User: A glutamine in a helix of the ribosomal processing cysteine protease Prp, from a Clostridiaceae bacterium, meets both CDR1 and CDR2 of my nanobody.

Target: MIELIIAQDREGGRHGFVAKGHANYACREEDDIICAAVTALAAQAIGAVQDLTDVAMTYWTEPGDIGLRLTERKTESAAELEKVDLLLAALEIGCRQIELSYNTDAAKYVEVRVEESAT

Starting nanobody: EVQLVESGGGTVQPGGSLRLSCEVSGTSVLSHPSGWDRQAPGKQRELVATIGFLGKTKYADSVKGRFAISRDKDKNTVYLEMNNLKPEDTAVYYCDVPRIVAGEGGLVRSWGQGTQVTVSS

Modelled complex:
């Protein structure tokens, strides 16, 4: 199962994400269409925050661990943070569509969670 | 297979300049954000510069205004121009190119062997 965790502040502003684990939809990883779909959405979110915003950010990509974090969130303008929120909302929407399309009571491939980040 | 070959490192005095090059094969430098990381002895690897698919550049605060990242699509090469070098810039510098790969969970970040930059006072 992949866990997609969206970090939000108290105001509901999305400012980071982590995608952990593997969907285990197929025996061969290259045939796992759910892993491929979530990875494409995560890569798109990283690239979009990079190209479409001025925020200071870091990201990582490892097998079963992909994420993005803002490094200077306290000094970023509200306008730039709103762009990040919008881009991460699009990521959440895409991952929830996969969750609803493929998860059953017997098999869960993707779980989307939203967590208030204290850090 | 993706191969990254860093070059252009060396030893310089404080205030000096170097230009690092990263020749990329097996993928396009335009497919994902490209970047330069560095790792000093006993320290964690840190991302110092990135260039996005649409050309937006970003820098760590420690190098902003002194370093400039660029790429050449025709040569499939990423560059890092480093000016006003300081002793704290001493590190091994790695080029990275993330890419989408079937069979690896989808996204893989590749690094080269690195190139040493030494700023001696």
């Amino acid at each position: 199962m992949i866990e997609l965790i969206i970090a939000q502040d108290r105001e509901g502003g999305r400012h980071g994400f982590v995608a952990k684990g593997h969907a285990n939809y197929a025996c061969r990883e290259e045939d796992d269409i759910i892993c491929a779909a979530v990875t494409a959405l995560a890569a798109q979110a990283i690239g979009a925050v990079q190209d479409l915003t001025d925020v200071a950010m870091t990201y990582w990509t490892e097998p079963g661990d992909i994420g993005l974090r803002l490094t200077e969130r306290k000094t970023e303008s509200a306008a730039e943070l709103e762009k990040v929120d919008l881009l991460l909302a699009a990521l959440e929407i895409g991952c929830r569509q996969i969750e609803l399309s493929y998860n059953t009571d017997a098999a869960k491939y993707v779980e989307v969670r939203v967590e208030e980040s204290a850090t | 297979e993706v191969q990254l070959v860093e070059s252009g490192g060396g030893t310089v005095q404080p205030g000096g300049s170097l230009r690092l090059s990263c020749e990329v094969s097996g993928t396009s430098v335009l497919s994902h954000p490209s970047g330069w990381d560095r790792q000093a002895p006993g320290k964690q690897r840190e991302l110092v510069a990135t260039i996005g698919f649409l050309g937006k550049t970003k820098y760590a605060d420690s190098v902003k205004g002194r370093f400039a990242i660029s790429r050449d699509k025709d040569k499939n090469t990423v560059y890092l121009e480093m000016n006003n070098l300081k002793p704290e810039d001493t590190a091994v510098y790695y080029c990275d190119v993330p890419r989408i790969v079937a069979g690896e969970g989808g996204l893989v970040r590749s690094w080269g062997q690195g190139t040493q930059v030494t700023v001696s006072s």

What surrounds it?

Advisor: That is target Gln50, numbering each chain sequentially rather than by an antibody scheme. CDR2 also meets the acidic Asp51 and Asp54, while CDR3 reaches Thr39, Ala43 and the strand carrying Tyr59. All structures and outcomes here are computed; none of these binders has been made or measured.

User: Call the running best the template. The first trial is G106S, at a CDR3 glycine that grazes target Thr39. Does it bind more or less avidly?

Advisor: About equally, by prediction. Serine also just grazes Thr39, and a new backbone hydrogen bond between binder Gly103 and target Glu30 brings no evident benefit. The template stays.

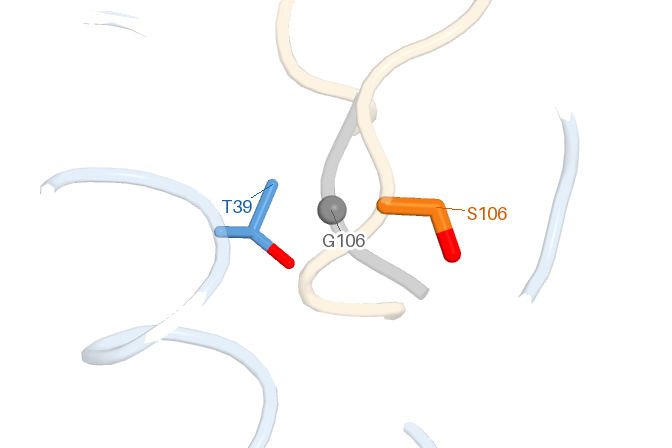
G106S beside target Thr39, with the old residue gray, the new one orange and target residues blue. Dashes in these pictures mark polar contacts in a single prediction; the text goes by what most predictions agree on, which may be fewer bonds.

User: Binder Lys58 hydrogen-bonds to the backbone of target Val49, Gln50, Thr53 and Val55, while Ala102 rests against target Glu30. Does K58N/A102Y gain or lose affinity?

Advisor: It loses much of its predicted affinity, and no reliable binding arrangement emerges. Asparagine is probably too short to replace lysine's bonds, though the tyrosine could also be responsible.

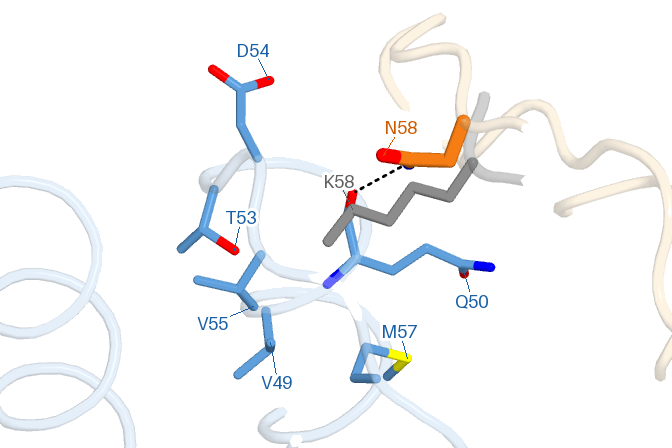
K58N with target Val49, Gln50, Thr53, Asp54, Val55 and Met57.

User: Binder Gly52 brushes target Gln50 and Asp51, and Gly103 brushes target Glu29 and Glu30. What does G52L/G103K do to the complex?

Advisor: It weakens the modelled complex greatly, leaving the binder's placement uncertain. Either loop may lack room for a large side chain.

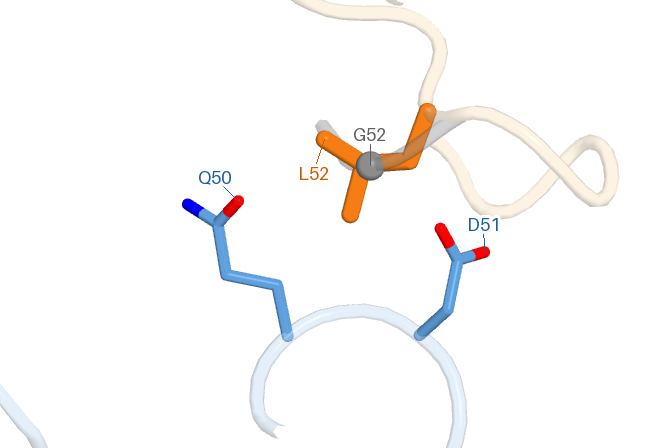
G52L beside target Gln50 and Asp51.

User: I only have budget for improvements. Does G52A alone, at that same light CDR2 contact, qualify?

Advisor: It doesn't; predicted binding falls steeply, again without a dependable pose. Even a methyl group seems too much, suggesting a tight space or a backbone shape that needs glycine.

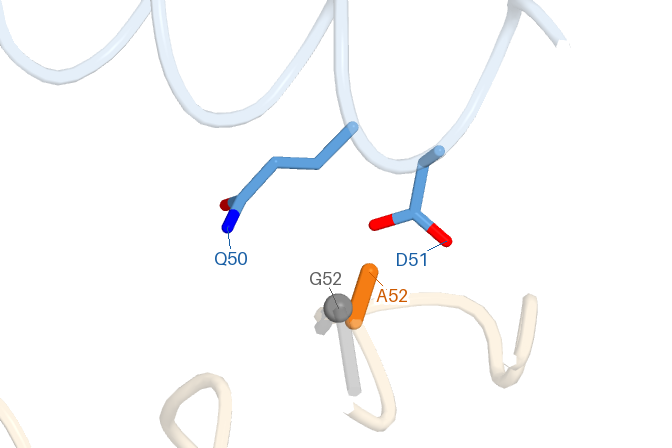
G52A beside target Gln50 and Asp51.

User: Pro33 in CDR1 sits against target Gln50. Would P33M bind any differently?

Advisor: Yes, more strongly in the prediction. Met33 keeps that contact and also reaches target Tyr59, so its long, flexible side chain probably fills space that proline leaves empty. This becomes the template.

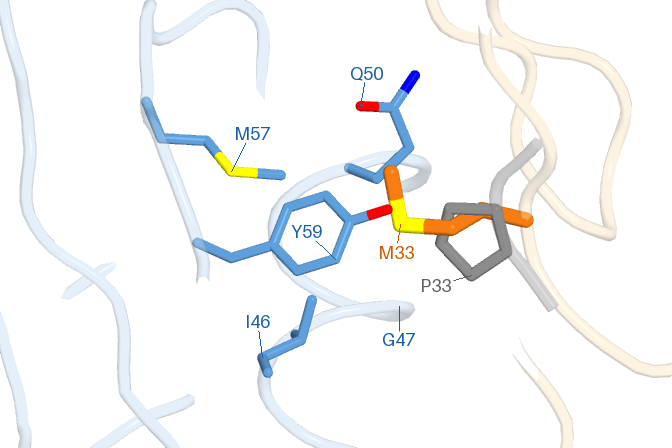
P33M among target Ile46, Gly47, Gln50, Met57 and Tyr59.

User: Binder His32 has no consistent partner, and Pro98 in CDR3 leans on target Tyr59. Pick the word for H32F/P98N: stronger or weaker?

Advisor: Stronger, by a large predicted margin, and both swaps join the template. Phe32 covers target Ala43, Ile46 and Gly47. Asn98 hydrogen-bonds to target Tyr59 and Thr61, and binder Arg109 gains a bond to Tyr59. An aromatic ring plausibly suits the nonpolar helix face, and an amide the strand's hydroxyls, but their contributions cannot be separated.

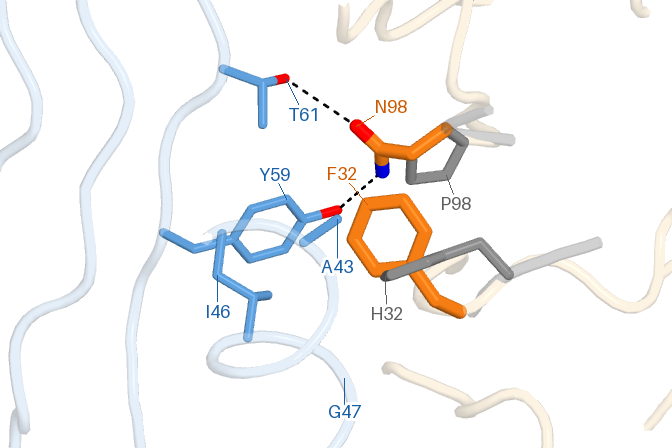
H32F/P98N with target Ala43, Ile46, Gly47, Tyr59 and Thr61.

User: F32Q/T50Y/F53Y/R109T replaces that ring, along with binder Thr50, bonded to target Gln50; Phe53, whose backbone bonds to target Asp51; and Arg109, on target Tyr59. Does it bind more or less avidly?

Advisor: Far less avidly, as modelled. Gln32 lets go of the helix, Tyr50 touches Gln50 without the hydrogen bond, and Thr109 bonds to target Thr61 instead. Tyr53 keeps its backbone bond to Asp51, but binder Gly55 and Lys56 lose theirs. Lost nonpolar cover and a disturbed CDR2 may both contribute.

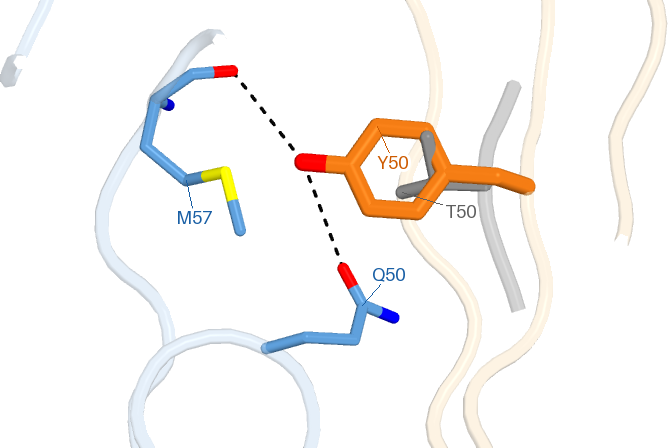
T50Y beside target Gln50 and Met57.

User: The backbone of binder Gly105 hydrogen-bonds to target Thr39. Does G105H gain or lose affinity?

Advisor: Neither, by prediction. Histidine lies against target Pro63 and the Thr39 bond disappears, perhaps an even trade. The template keeps glycine.

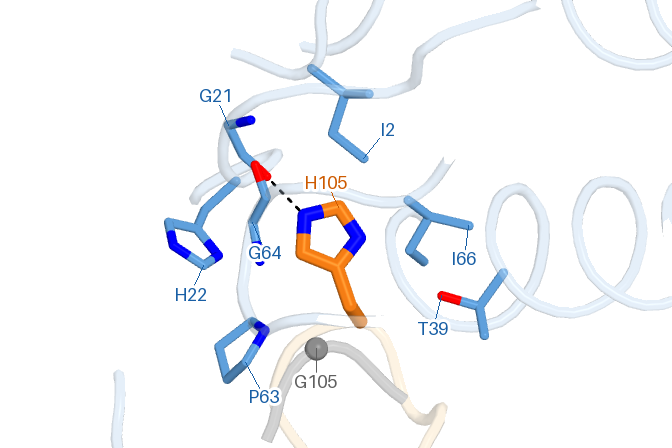
G105H near target His22, Thr39, Pro63, Gly64 and Ile66.

User: Binder Thr50 bonds to target Gln50, Lys56 forms a salt bridge with target Asp54, Gly105 bonds to target Thr39, and Leu107 nestles among target Ala43, Thr61 and Ile66. What does T50D/K56Y/G105E/L107I do to the complex?

Advisor: It weakens the predicted complex severely. The binder shifts, and none of the new residues holds a steady contact. Adding carboxylates while removing a lysine probably suits this acidic site poorly.

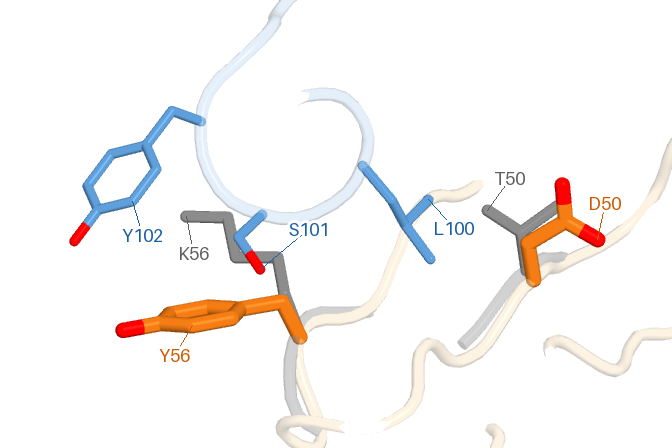
T50D/K56Y near target Leu100, Ser101 and Tyr102, with the old binder superimposed on the new pose.

User: G52K/D96T/G106L/R109H changes the binder glycines skimming target Gln50, Asp51 and Thr39, plus Asp96 and Arg109, both hydrogen-bonded to target Tyr59. Does it qualify for my budget?

Advisor: It doesn't; expected binding drops sharply, with no trustworthy pose. Losing Gly52 could suffice, given the alanine result, though the Tyr59 bonds may matter too.

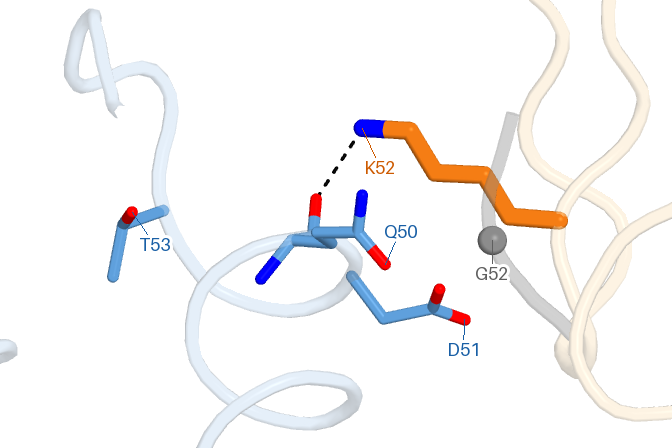
G52K beside target Gln50, Asp51 and Thr53.

User: Binder Gly55 and Lys56 both bond to target Asp51 through their backbones, and the lysine pairs with Asp54. Would G55P/K56H bind any differently?

Advisor: Yes, far more weakly in the prediction, which cannot place the binder reliably. Proline has no amide hydrogen to donate and histidine is mostly uncharged, so both the backbone bonding and the salt bridge may suffer.

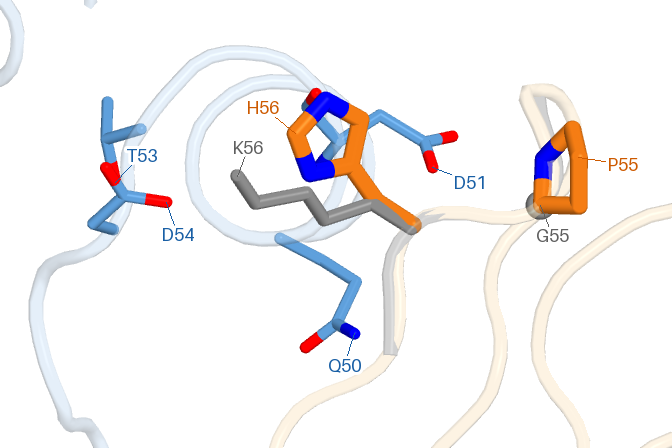
G55P/K56H overlaid on the earlier pose, with target Gln50, Asp51, Thr53 and Asp54.

User: Binder Phe53 and Gly105 bond through their backbones to target Asp51 and Thr39 respectively, Val101 has no regular partner, and Gly106 grazes Thr39. Is F53Y/V101R/G105H/G106S stronger or weaker?

Advisor: Stronger, by prediction, and all four swaps enter the template. His105 keeps the Thr39 bond, hydrogen-bonds to the backbone of target Glu29 and Glu30, and fits against Glu30, Asp32, Cys35 and Ala36. Binder Ile100 now touches Thr39, and Gly103 bonds to Glu30, although Met33 loses a contact with target Ile46. The other swaps add no contacts themselves.

Since G105H and G106S each do little alone, the combination may seat CDR3 differently, perhaps helped by arginine's charge near an acidic surface.

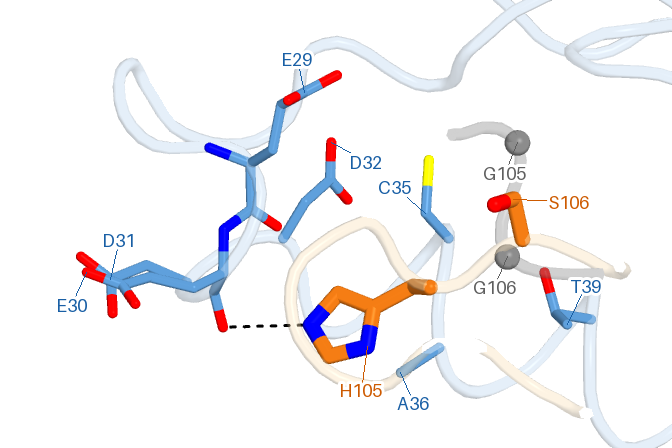
G105H/G106S with target Glu29 to Asp32, Cys35, Ala36 and Thr39, the old binder superimposed on the new pose.

User: Binder Thr50 and Gly55 bond to target Gln50 and Asp51 respectively, Gly52 skims both, and Glu104 sits near the like charge of target Glu29. Does T50L/G52R/G55Y/E104S bind more or less avidly?

Advisor: Much less avidly, as computed, and without a settled pose. Crowding CDR2 probably overwhelms any relief from removing the charge repulsion.

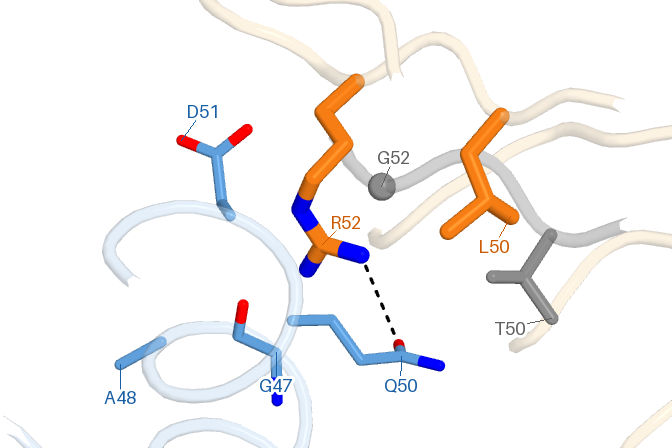
T50L/G52R with target Gly47, Ala48, Gln50 and Asp51.

User: Binder Met33 lies against target Gln50 and Tyr59. Does M33V gain or lose affinity?

Advisor: Neither gain nor loss is predicted. Valine keeps both contacts and adds target Ile46, so a shorter, branched hydrophobic residue apparently serves as well. The template retains methionine.

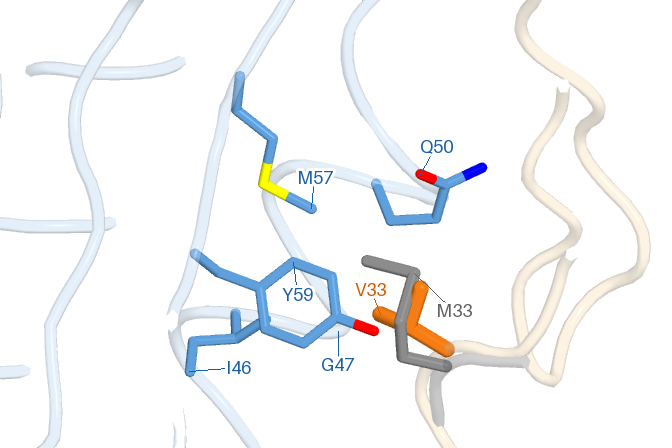
M33V among target Ile46, Gly47, Gln50, Met57 and Tyr59.

User: G52D/K56N/K58R/G103A replaces binder Gly52, beside target Gln50; the lysines holding target Asp54 and the nearby backbone; and Gly103, bonded to target Glu30. What does it do to the complex?

Advisor: It weakens the modelled complex drastically, leaving no credible pose to inspect. Arginine preserves a positive charge, but losing Gly52 and the salt bridge could explain the drop regardless.

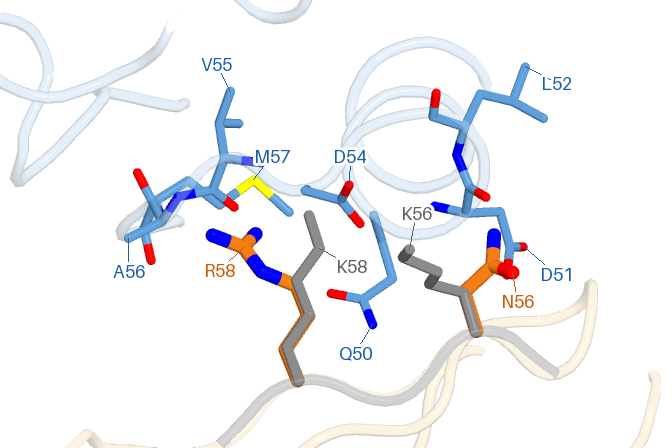
K56N/K58R overlaid on the earlier pose, with target Gln50, Asp51, Asp54, Val55 and Met57.

User: K56T/K58T changes only those lysines, with their salt bridge and bonds to the target backbone. Does it earn a place in my budget?

Advisor: It doesn't; predicted binding falls a long way, and the binder's position becomes uncertain. With Gly52 intact, this suggests that at least one lysine is needed for its reach or charge.

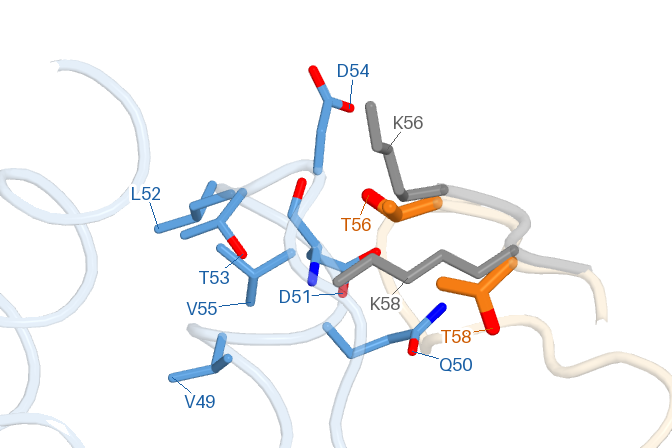
K56T/K58T overlaid on the earlier pose, with target Val49 to Val55.

User: Which design is best overall?

Advisor: The template carrying H32F/P33M/F53Y/P98N/V101R/G105H/G106S, which has a confidently modelled interface and is predicted to bind far better than the start.

Final nanobody: EVQLVESGGGTVQPGGSLRLSCEVSGTSVLSFMSGWDRQAPGKQRELVATIGYLGKTKYADSVKGRFAISRDKDKNTVYLEMNNLKPEDTAVYYCDVNRIRAGEHSLVRSWGQGTQVTVSS

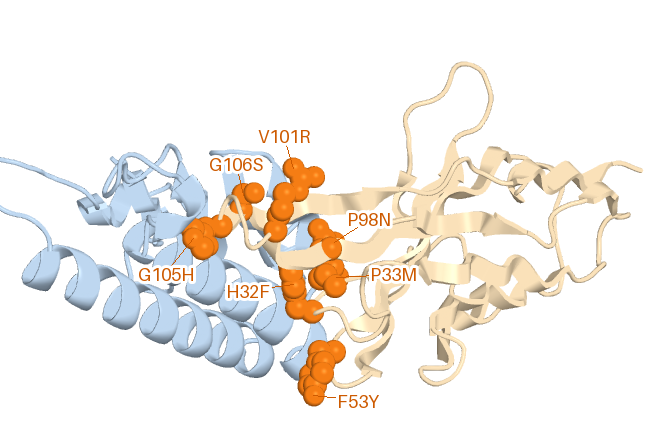
The final complex, with the target pale blue, the binder pale orange and side chains that differ from the start as orange spheres.

User: What does this target want from a binder?

Advisor: The predictions favor a compact, positively charged CDR2 around target Gln50, Asp51 and Asp54. That means binder Thr50 for its hydroxyl, glycine at 52, backbone bonds from positions 53 to 56, and lysines at 56 and 58. Of these, only Gly52 is isolated by a single swap.

In CDR1 they favor nonpolar side chains: Phe32 over the helix face, and methionine or valine at 33. In CDR3 they favor polar Asp96, Asn98 and Arg109 around target Tyr59, hydrophobic Leu107 near target Ile66, and His105 by target Glu30 when its companion swaps are present.

They disfavor enlarging Gly52 and, on the evidence of combined swaps, crowding CDR2, removing its lysines, making position 32 polar or adding negative charge against this acidic site.